# Swapping side chains on a minibinder for PhoB

The target is the phosphate regulon transcriptional regulatory protein PhoB, from Eubacteriales.

Target sequence: MWGNPSVNEYREFELKNVHIYCGSQSVEVSGNEIALTRLEYQFLVYLAEHENKAISREELLNEIWQIEYPIETRATDDTVKRLRKKLKEAQAQIQIETIRGFGFIIKKNKA

Starting binder: QNFIDQMEERYERAARRLRGRKRRILERIFRNIMQLFREEMRFYEQELEAARQQQQQQEEEEEEILSTITDVQPSFMDLLLSAINRLLQ

Structure prediction before any mutation:
């Protein structure tokens, strides 16, 4: 009954100087590839797919860690800290913002 | 390997204290945590090997990678311990 659905892995996201290529699971900042772990990459892609939407820590834990049980943890914060550092070092013109007590967001028009 | 043994010991101790659905949930969570941990470590191991092949350029890069590994390992242990604590309440 359930067939293998077509996953469109040709998706590309461009957020200012950051390009995300889902087919190769790679990210470039100003044309230069940056090295992200699987967790960092999936974190970035998920926020980019939901630009301007605050995504809860629980939703990220479920979607990225595959943990479908409500657990209070700093795992998402630890991952975003490393991701932010890499984006800053590459001079990315996007920022992942923390929504205190809730989760994270990438805003479309944030400097 | 010592860190993986530590995670397995904490998991096994907690699993013996759980029954039924909560034990099965912990087993699934532990499998996911370990799979993600091994993937994260593989990434850093590859970076370490690449840095060694360019040794004349950046010994600082090698030390930074090793430092990141020492930060990442506790993060996975903390996640496991948080799951254990939640399920044992």

Every structure and outcome here comes from computer prediction, and none is a laboratory measurement.

## 1. Leu36→Gln + Leu79→Phe

Q: The binder's Leu36, in helix 2, rests against target Leu39 and Trp65. Its Leu79, in helix 3, meets target Ile67, Thr73 and Ala75. What do these swaps do to predicted binding?

A: It becomes far weaker, and no reliable complex emerges. Burying a polar glutamine or crowding in a phenyl ring could each be responsible. The starting binder remains the parent, the design that new swaps build on.

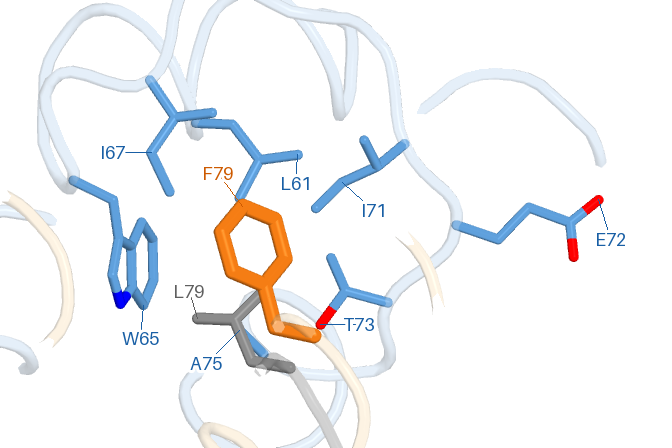
Leu79→Phe near target Trp65, Ile67 and Thr73, with the old side chain gray, the new one orange and target residues blue. In every panel, a dashed line is a polar contact in that particular model; only those that persist from model to model count as bonds in the text.

## 2. Gln6→Arg + Leu36→Ile

Q: Gln6, in the binder's helix 1, has no lasting target contact, while Leu36 touches target Leu39 and Trp65. Is this variant predicted to bind more tightly than the parent?

A: Yes, and it becomes the parent. Ile36 keeps both hydrophobic partners, and Arg6 finds none. Elsewhere, binder Glu64 no longer sits near the like-charged target Glu89. Isoleucine's branched shape may fit better, but neither swap is isolated.

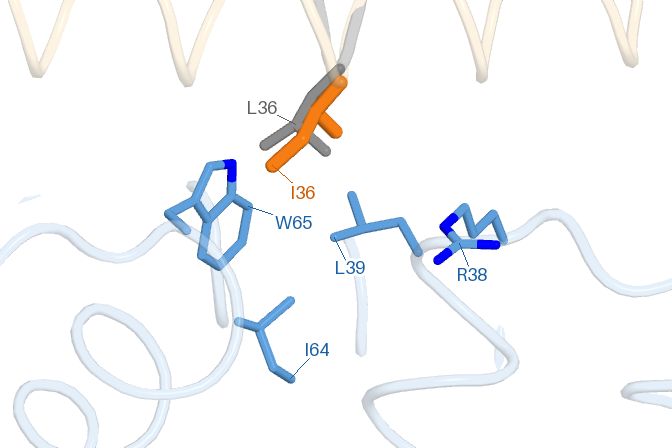
Leu36→Ile beside target Leu39 and Trp65.

## 3. Glu39→Asp + Gln58→Asn

Q: Binder Glu39, in helix 2, forms a salt bridge with target Arg38; Gln58 is a loop residue without steady contacts. With both shortened, would you expect a stronger or weaker binder?

A: Stronger, by prediction, so both swaps carry forward. Asp39 keeps the bridge and also nestles against Arg38, while Asn58 stays uninvolved. That small difference hardly settles the cause.

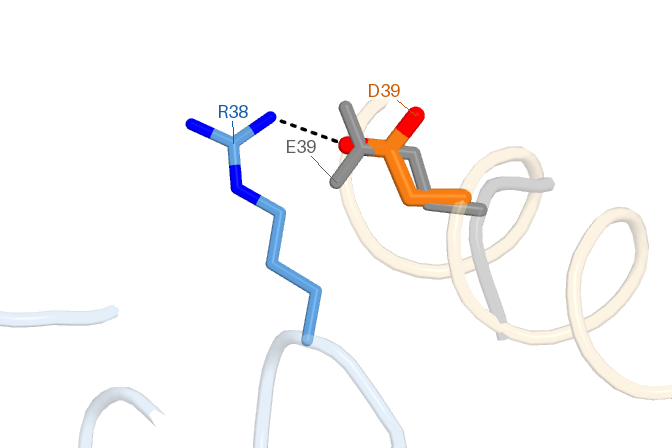
Glu39→Asp beside target Arg38.

## 4. Asn32→Gln + Phe76→Leu

Q: Asn32, in helix 2, hydrogen-bonds to the target backbone at Trp65 and Gln66. Phe76, in helix 3, grazes target Leu39 and Trp65. Would these swaps make a poorer binder in the model?

A: Yes, a poorer one, so the parent stays. Gln32 leans on Gln66 without the hydrogen bonds, perhaps because it is too long, and Leu76 loses touch. Binder Glu40 and Val72 also let go of target Leu39 and Arg82, respectively.

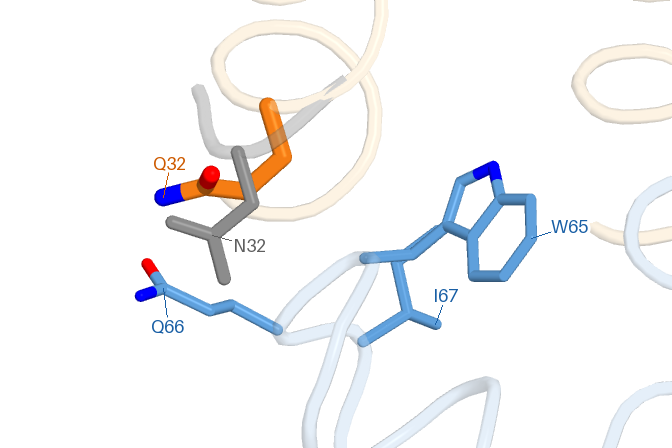
Asn32→Gln near target Trp65, Gln66 and Ile67.

## 5. Phe43→Glu + Leu79→Phe

Q: Phe43, in helix 2, covers target Ala35, Leu36 and Thr37. Leu79 sits among target Trp65, Ile67, Thr73 and Ala75. How does computed binding respond?

A: It weakens, and both swaps are dropped. Phe79 reaches further, to target Leu61 and Ile71. Glu43 leaves Ala35 and Leu36 and hydrogen-bonds to Arg38's backbone. Binder Tyr44 gains hydrogen bonds, but binder Glu40 nears the target's own Glu40. Lost hydrophobic cover and charge repulsion may outweigh the additions.

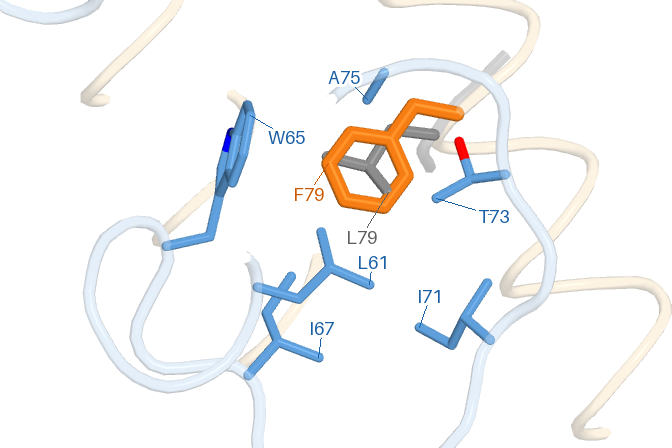
Leu79→Phe among target Leu61, Trp65, Ile67 and Ile71.

## 6. Arg28→Gln + Arg86→Ala

Q: Arg28, in helix 2, has no regular partner. Arg86, in helix 3, lies against target Tyr69 and hydrogen-bonds to Pro70's backbone. Does the modelled variant bind more tightly?

A: No, it is essentially unchanged, and the parent stands. Gln28 touches nothing steadily. Ala86 still meets Tyr69, and the lost hydrogen bond appears dispensable.

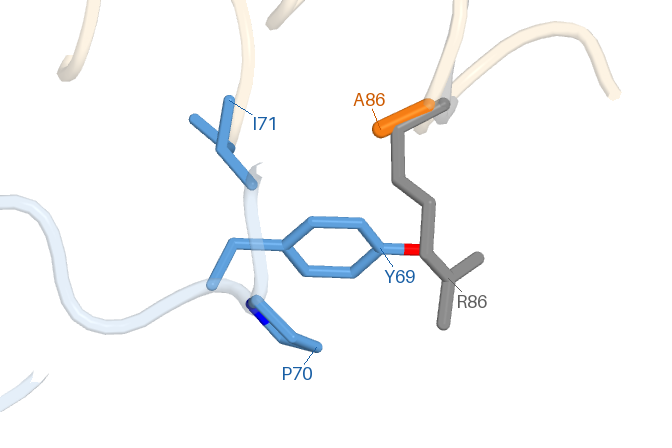
Arg86→Ala near target Tyr69 and Pro70.

## 7. Asp39→Glu + Phe43→Gln

Q: Asp39 pairs with target Arg38, and Phe43 lies across the target loop from Ala35 to Thr37. Would you expect these swaps to give a stronger or weaker binder?

A: Weaker in the prediction, so neither is kept. Glu39 touches Arg38 without a salt bridge. Gln43 shifts to Thr37 and Arg38, bonding to the latter's backbone. As with glutamate, a polar side chain seems a poor substitute for the ring's cover of Ala35 and Leu36.

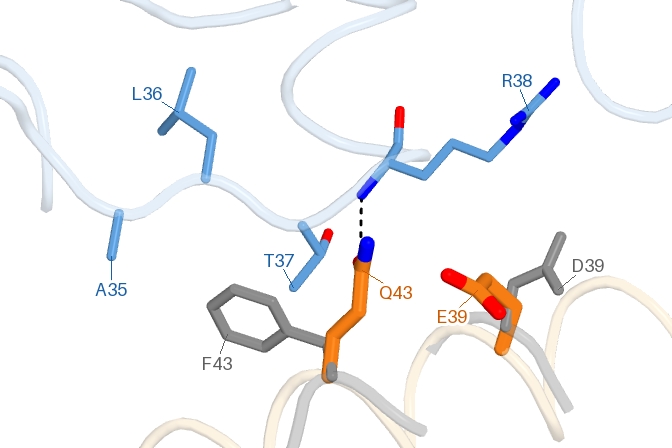
Phe43→Gln and Asp39→Glu along target Ala35 to Arg38.

## 8. Arg86→Thr + Leu87→Gln

Q: These neighbors in helix 3 both contact target Tyr69, and Arg86 also bonds to Pro70's backbone. Suppose both were swapped: is a poorer binder predicted?

A: Yes, and the parent stays. Thr86 only brushes target Pro70 and Ile71, while Gln87 has no stable contact. Since design 6 tolerates losing the arginine, the likelier problem is that neither position now holds Tyr69's ring.

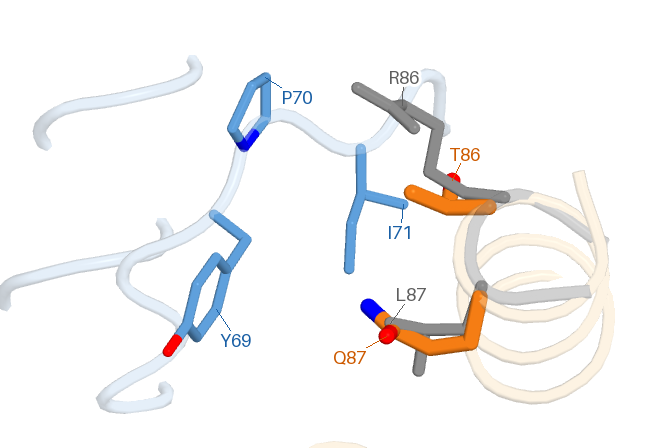
Arg86→Thr and Leu87→Gln near target Tyr69, Pro70 and Ile71.

## 9. Glu40→Val + Phe43→Ile

Q: Binder Glu40, in helix 2, fits against target Thr37 and Leu39, hydrogen-bonding to Thr37 and to Leu39's backbone. Phe43 covers the adjoining loop. What happens to predicted binding?

A: It becomes far weaker, with no dependable binding position, and the design is discarded. Valine's side chain cannot make those hydrogen bonds, and isoleucine lacks the flat ring. Weakening neighboring anchors together may be too much.

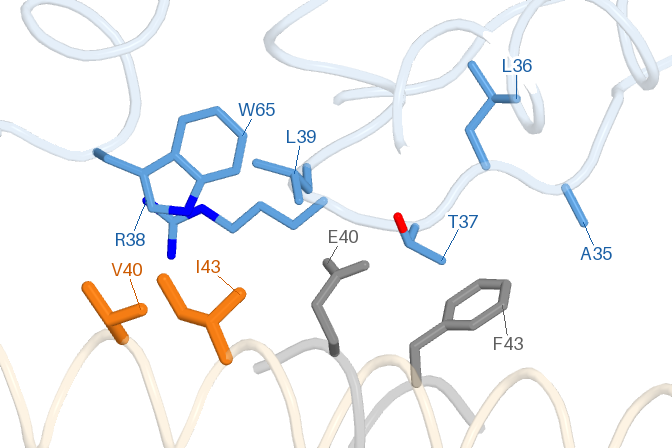
Phe43→Ile and Glu40→Val laid onto the parent's pose, near target Ala35 to Leu39.

## 10. Glu40→Asp + Phe43→Leu

Q: The same binder residues grip target Ala35 to Thr37 and Leu39. Is a variant with aspartate and leucine expected to bind more tightly?

A: No, predicted binding is weaker, and the parent holds. Leu43 keeps the ring's partners. Asp40 bonds to the target backbone at Arg38 and Leu39 but loses the bond to Thr37. Some contacts appear elsewhere, while binder Asn32 and Arg86 lose bonds to Gln66 and Pro70. The shorter acid may pull the binder out of register.

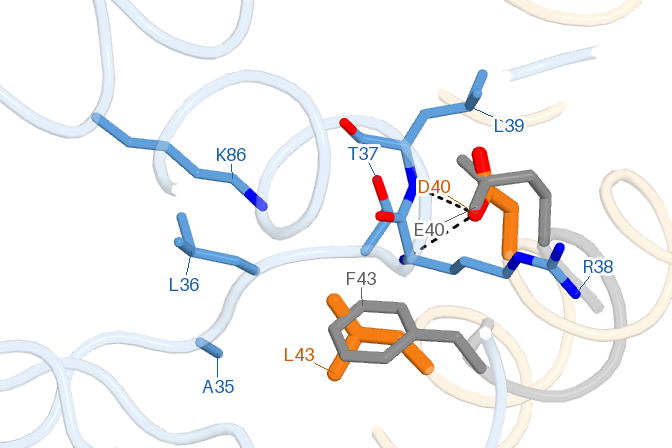
Glu40→Asp and Phe43→Leu near target Leu36, Thr37, Arg38 and Leu39.

## 11. Ile36→Val + Leu79→Ser

Q: Ile36 touches target Leu39 and Trp65, and Leu79 fills the space by target Trp65, Ile67, Thr73 and Ala75. Would you expect smaller side chains to bind more strongly or weakly?

A: More weakly, in the model; both are dropped. Val36 keeps its partners, but Ser79 trades all its packing for a hydrogen bond to Thr73. Binder Ser75 also loses target Asp78. An underfilled hydrophobic pocket is a plausible cause.

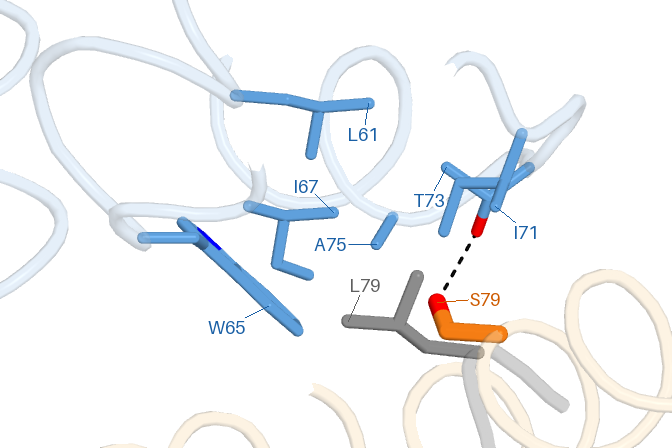
Leu79→Ser near target Trp65, Ile67, Thr73 and Ala75.

## 12. Phe43→Met + Arg86→Glu

Q: Phe43 rests on target Ala35 to Thr37, and Arg86 on target Tyr69 and Pro70. Would this pair make the modelled binder poorer?

A: Yes, so the parent stays. Met43 keeps the same partners, and Glu86 retains Tyr69 without the Pro70 bond. The binder's and target's Glu40 residues draw close again. Their repulsion, or methionine's flexibility, may matter, though the charge reversal cannot be excluded.

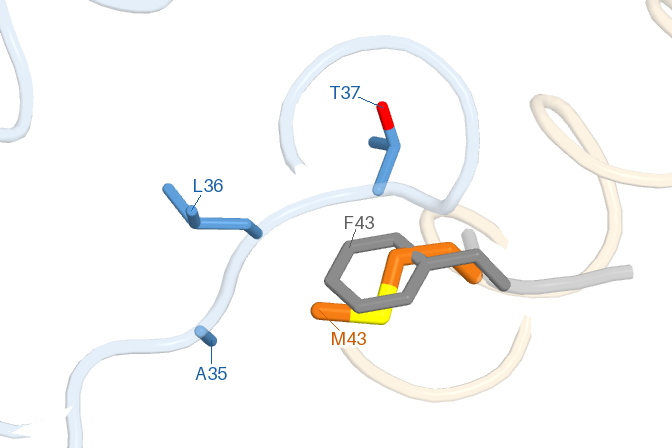
Phe43→Met against target Ala35, Leu36 and Thr37.

## 13. Asp39→Glu + Gln53→Asn

Q: Asp39 makes its salt bridge with target Arg38, while the binder's loop residue Gln53 has no steady contact. What consequence do these swaps have for predicted binding?

A: It becomes stronger, and this is the new parent. Glu39 only skims Arg38, and Asn53 has no partner, so the contacts don't explain the gain. The bridge seems optional, which points toward Phe43→Gln as the trouble in design 7.

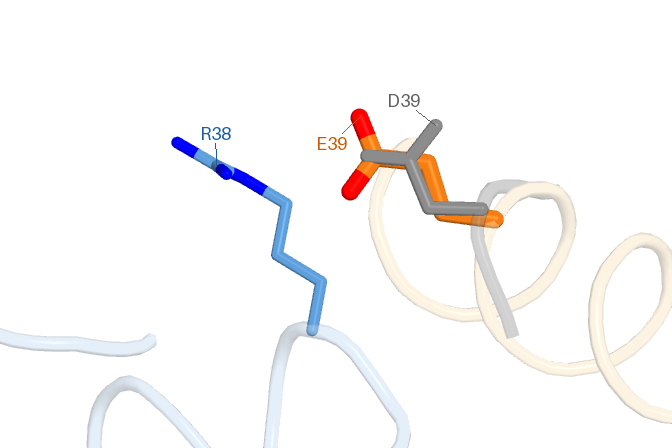
Asp39→Glu near target Arg38.

## 14. Gln35→Arg + Gln46→Arg

Q: Neither glutamine, both in the binder's helix 2, reliably touches the target. Do arginines tighten computed binding?

A: No, it is essentially unchanged, and they are not kept. Arg35 gains a hydrogen bond to target Gln66, while Arg46 stays free. Such a bond may do little more than replace one with water.

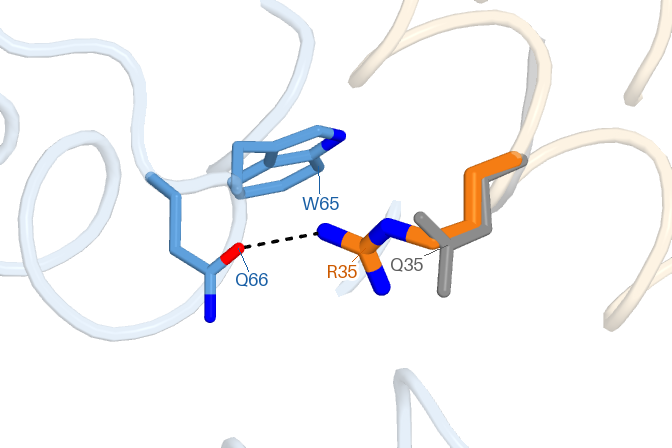
Gln35→Arg near target Trp65 and Gln66.

## 15. Glu27→Arg + Glu45→Asn

Q: These helix 2 glutamates have no lasting target contacts. With both replaced, is the prediction a stronger or weaker binder?

A: Neither; it is comparable, and the parent stays. The new residues also find no partners, which probably explains why the change in charge matters so little.

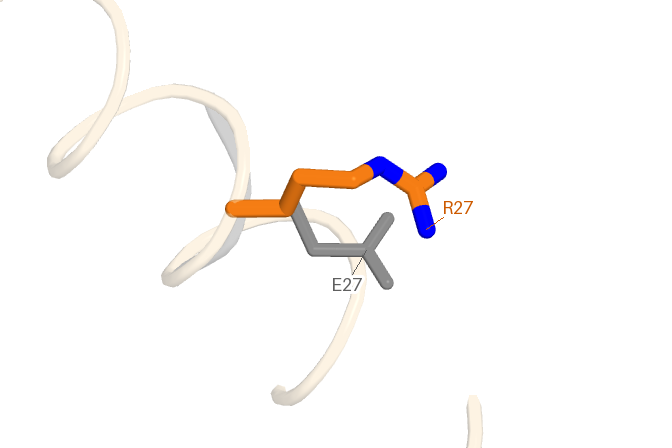
Glu27→Arg, with no target residue close enough to draw.

## 16. Asp5→Glu + Asp78→Asn

Q: Binder Asp5, in helix 1, and Asp78, in helix 3, both lack steady target contacts. Would these swaps be expected to make a poorer binder?

A: No, one about as good, and the parent is retained. Neither replacement engages the target. Binder Ala83 slips off target Ile71 at no evident cost.

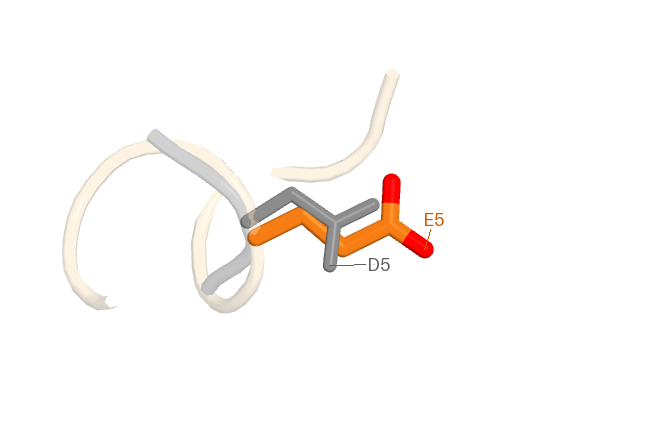
Asp5→Glu, with no target residue near enough to show.

## 17. Ile25→Arg + Ser82→Ala

Q: Ile25, in helix 2, leans on target Tyr69. Ser82, in helix 3, hydrogen-bonds to target Glu72's backbone. What effect is predicted for binding?

A: Essentially none, so the parent stays. Arg25 still meets Tyr69, perhaps through its hydrocarbon stem. Ala82 exchanges the hydrogen bond for contact with target Ile71, and small gains and losses elsewhere may balance.

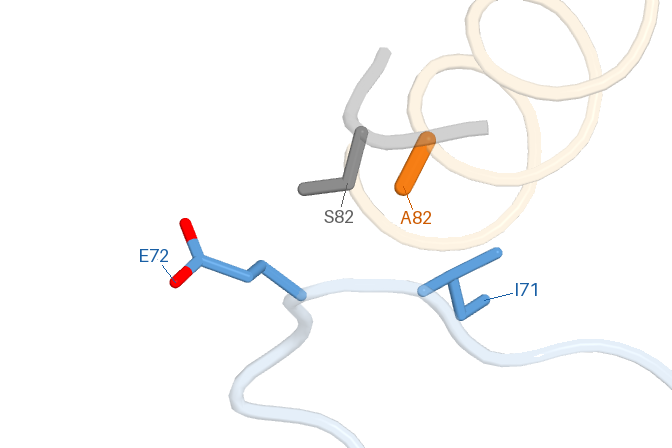
Ser82→Ala beside target Ile71 and Glu72.

## 18. Ile33→Pro + Glu64→Ser

Q: Ile33, within helix 2, grazes target Ile67. Glu64, in helix 3, forms a salt bridge with target Lys85, close to target Glu89. Is this variant predicted to bind more tightly?

A: No, far more weakly, and it is rejected. Pro33 contacts Trp65 and Ile67, but Ser64 loses the bridge. Binder Asn32 and Glu40 both lose their bonds to the target backbone. Proline lacks the amide hydrogen a helix needs and may distort helix 2, though the lost bridge could contribute.

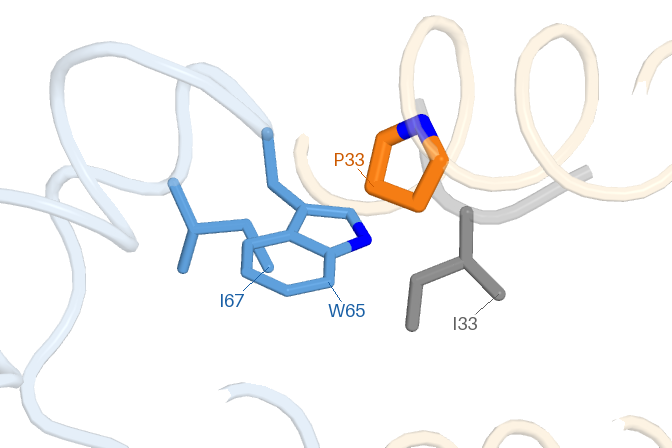
Ile33→Pro near target Trp65 and Ile67.

## What PhoB wants from a binder

The best overall is design 13, with a confidently modelled interface and far better predicted binding than the start. It carries Gln6→Arg + Leu36→Ile + Gln53→Asn + Gln58→Asn, with position 39 back at glutamate.

Final binder: QNFIDRMEERYERAARRLRGRKRRILERIFRNIMQIFREEMRFYEQELEAARNQQQQNEEEEEEILSTITDVQPSFMDLLLSAINRLLQ

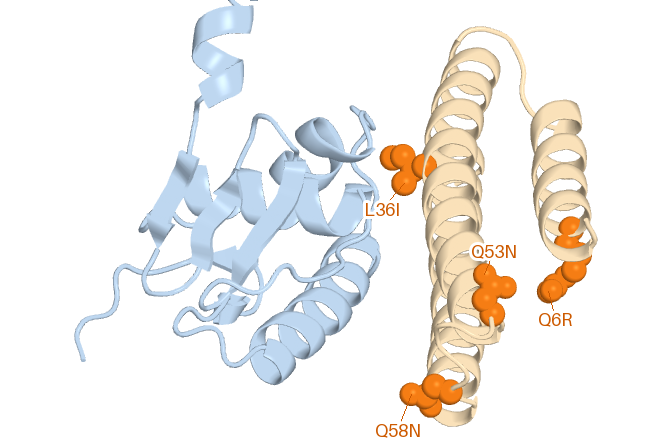
The whole final complex, with the target pale blue, the binder pale orange and side chains that differ from the start as orange spheres.

Swaps came in pairs, so lessons about single positions are inferences. The predictions favor a hydrophobic center: isoleucine at binder position 36 against target Leu39 and Trp65, and leucine at 79 among target Trp65, Ile67, Thr73 and Ala75. They favor phenylalanine at 43 over the target's Ala35 to Thr37 loop, since every design replacing it fares worse. Target Tyr69 appears to want nonpolar cover, including binder Leu87, while binder positions 25 and 86 allow some variety.

Among polar contacts, the predictions favor keeping binder Glu40 bonded to target Thr37 and Leu39, and Asn32 to Gln66's backbone. Glu64's bridge to target Lys85 may also help, whereas the bridge to target Arg38 seems unnecessary.

They disfavor polar residues at binder positions 36, 43 and 79, phenylalanine at 79, proline within helix 2, and shifts that bring the two Glu40 residues together. Extra hydrogen bonds alone bring no dependable predicted gain.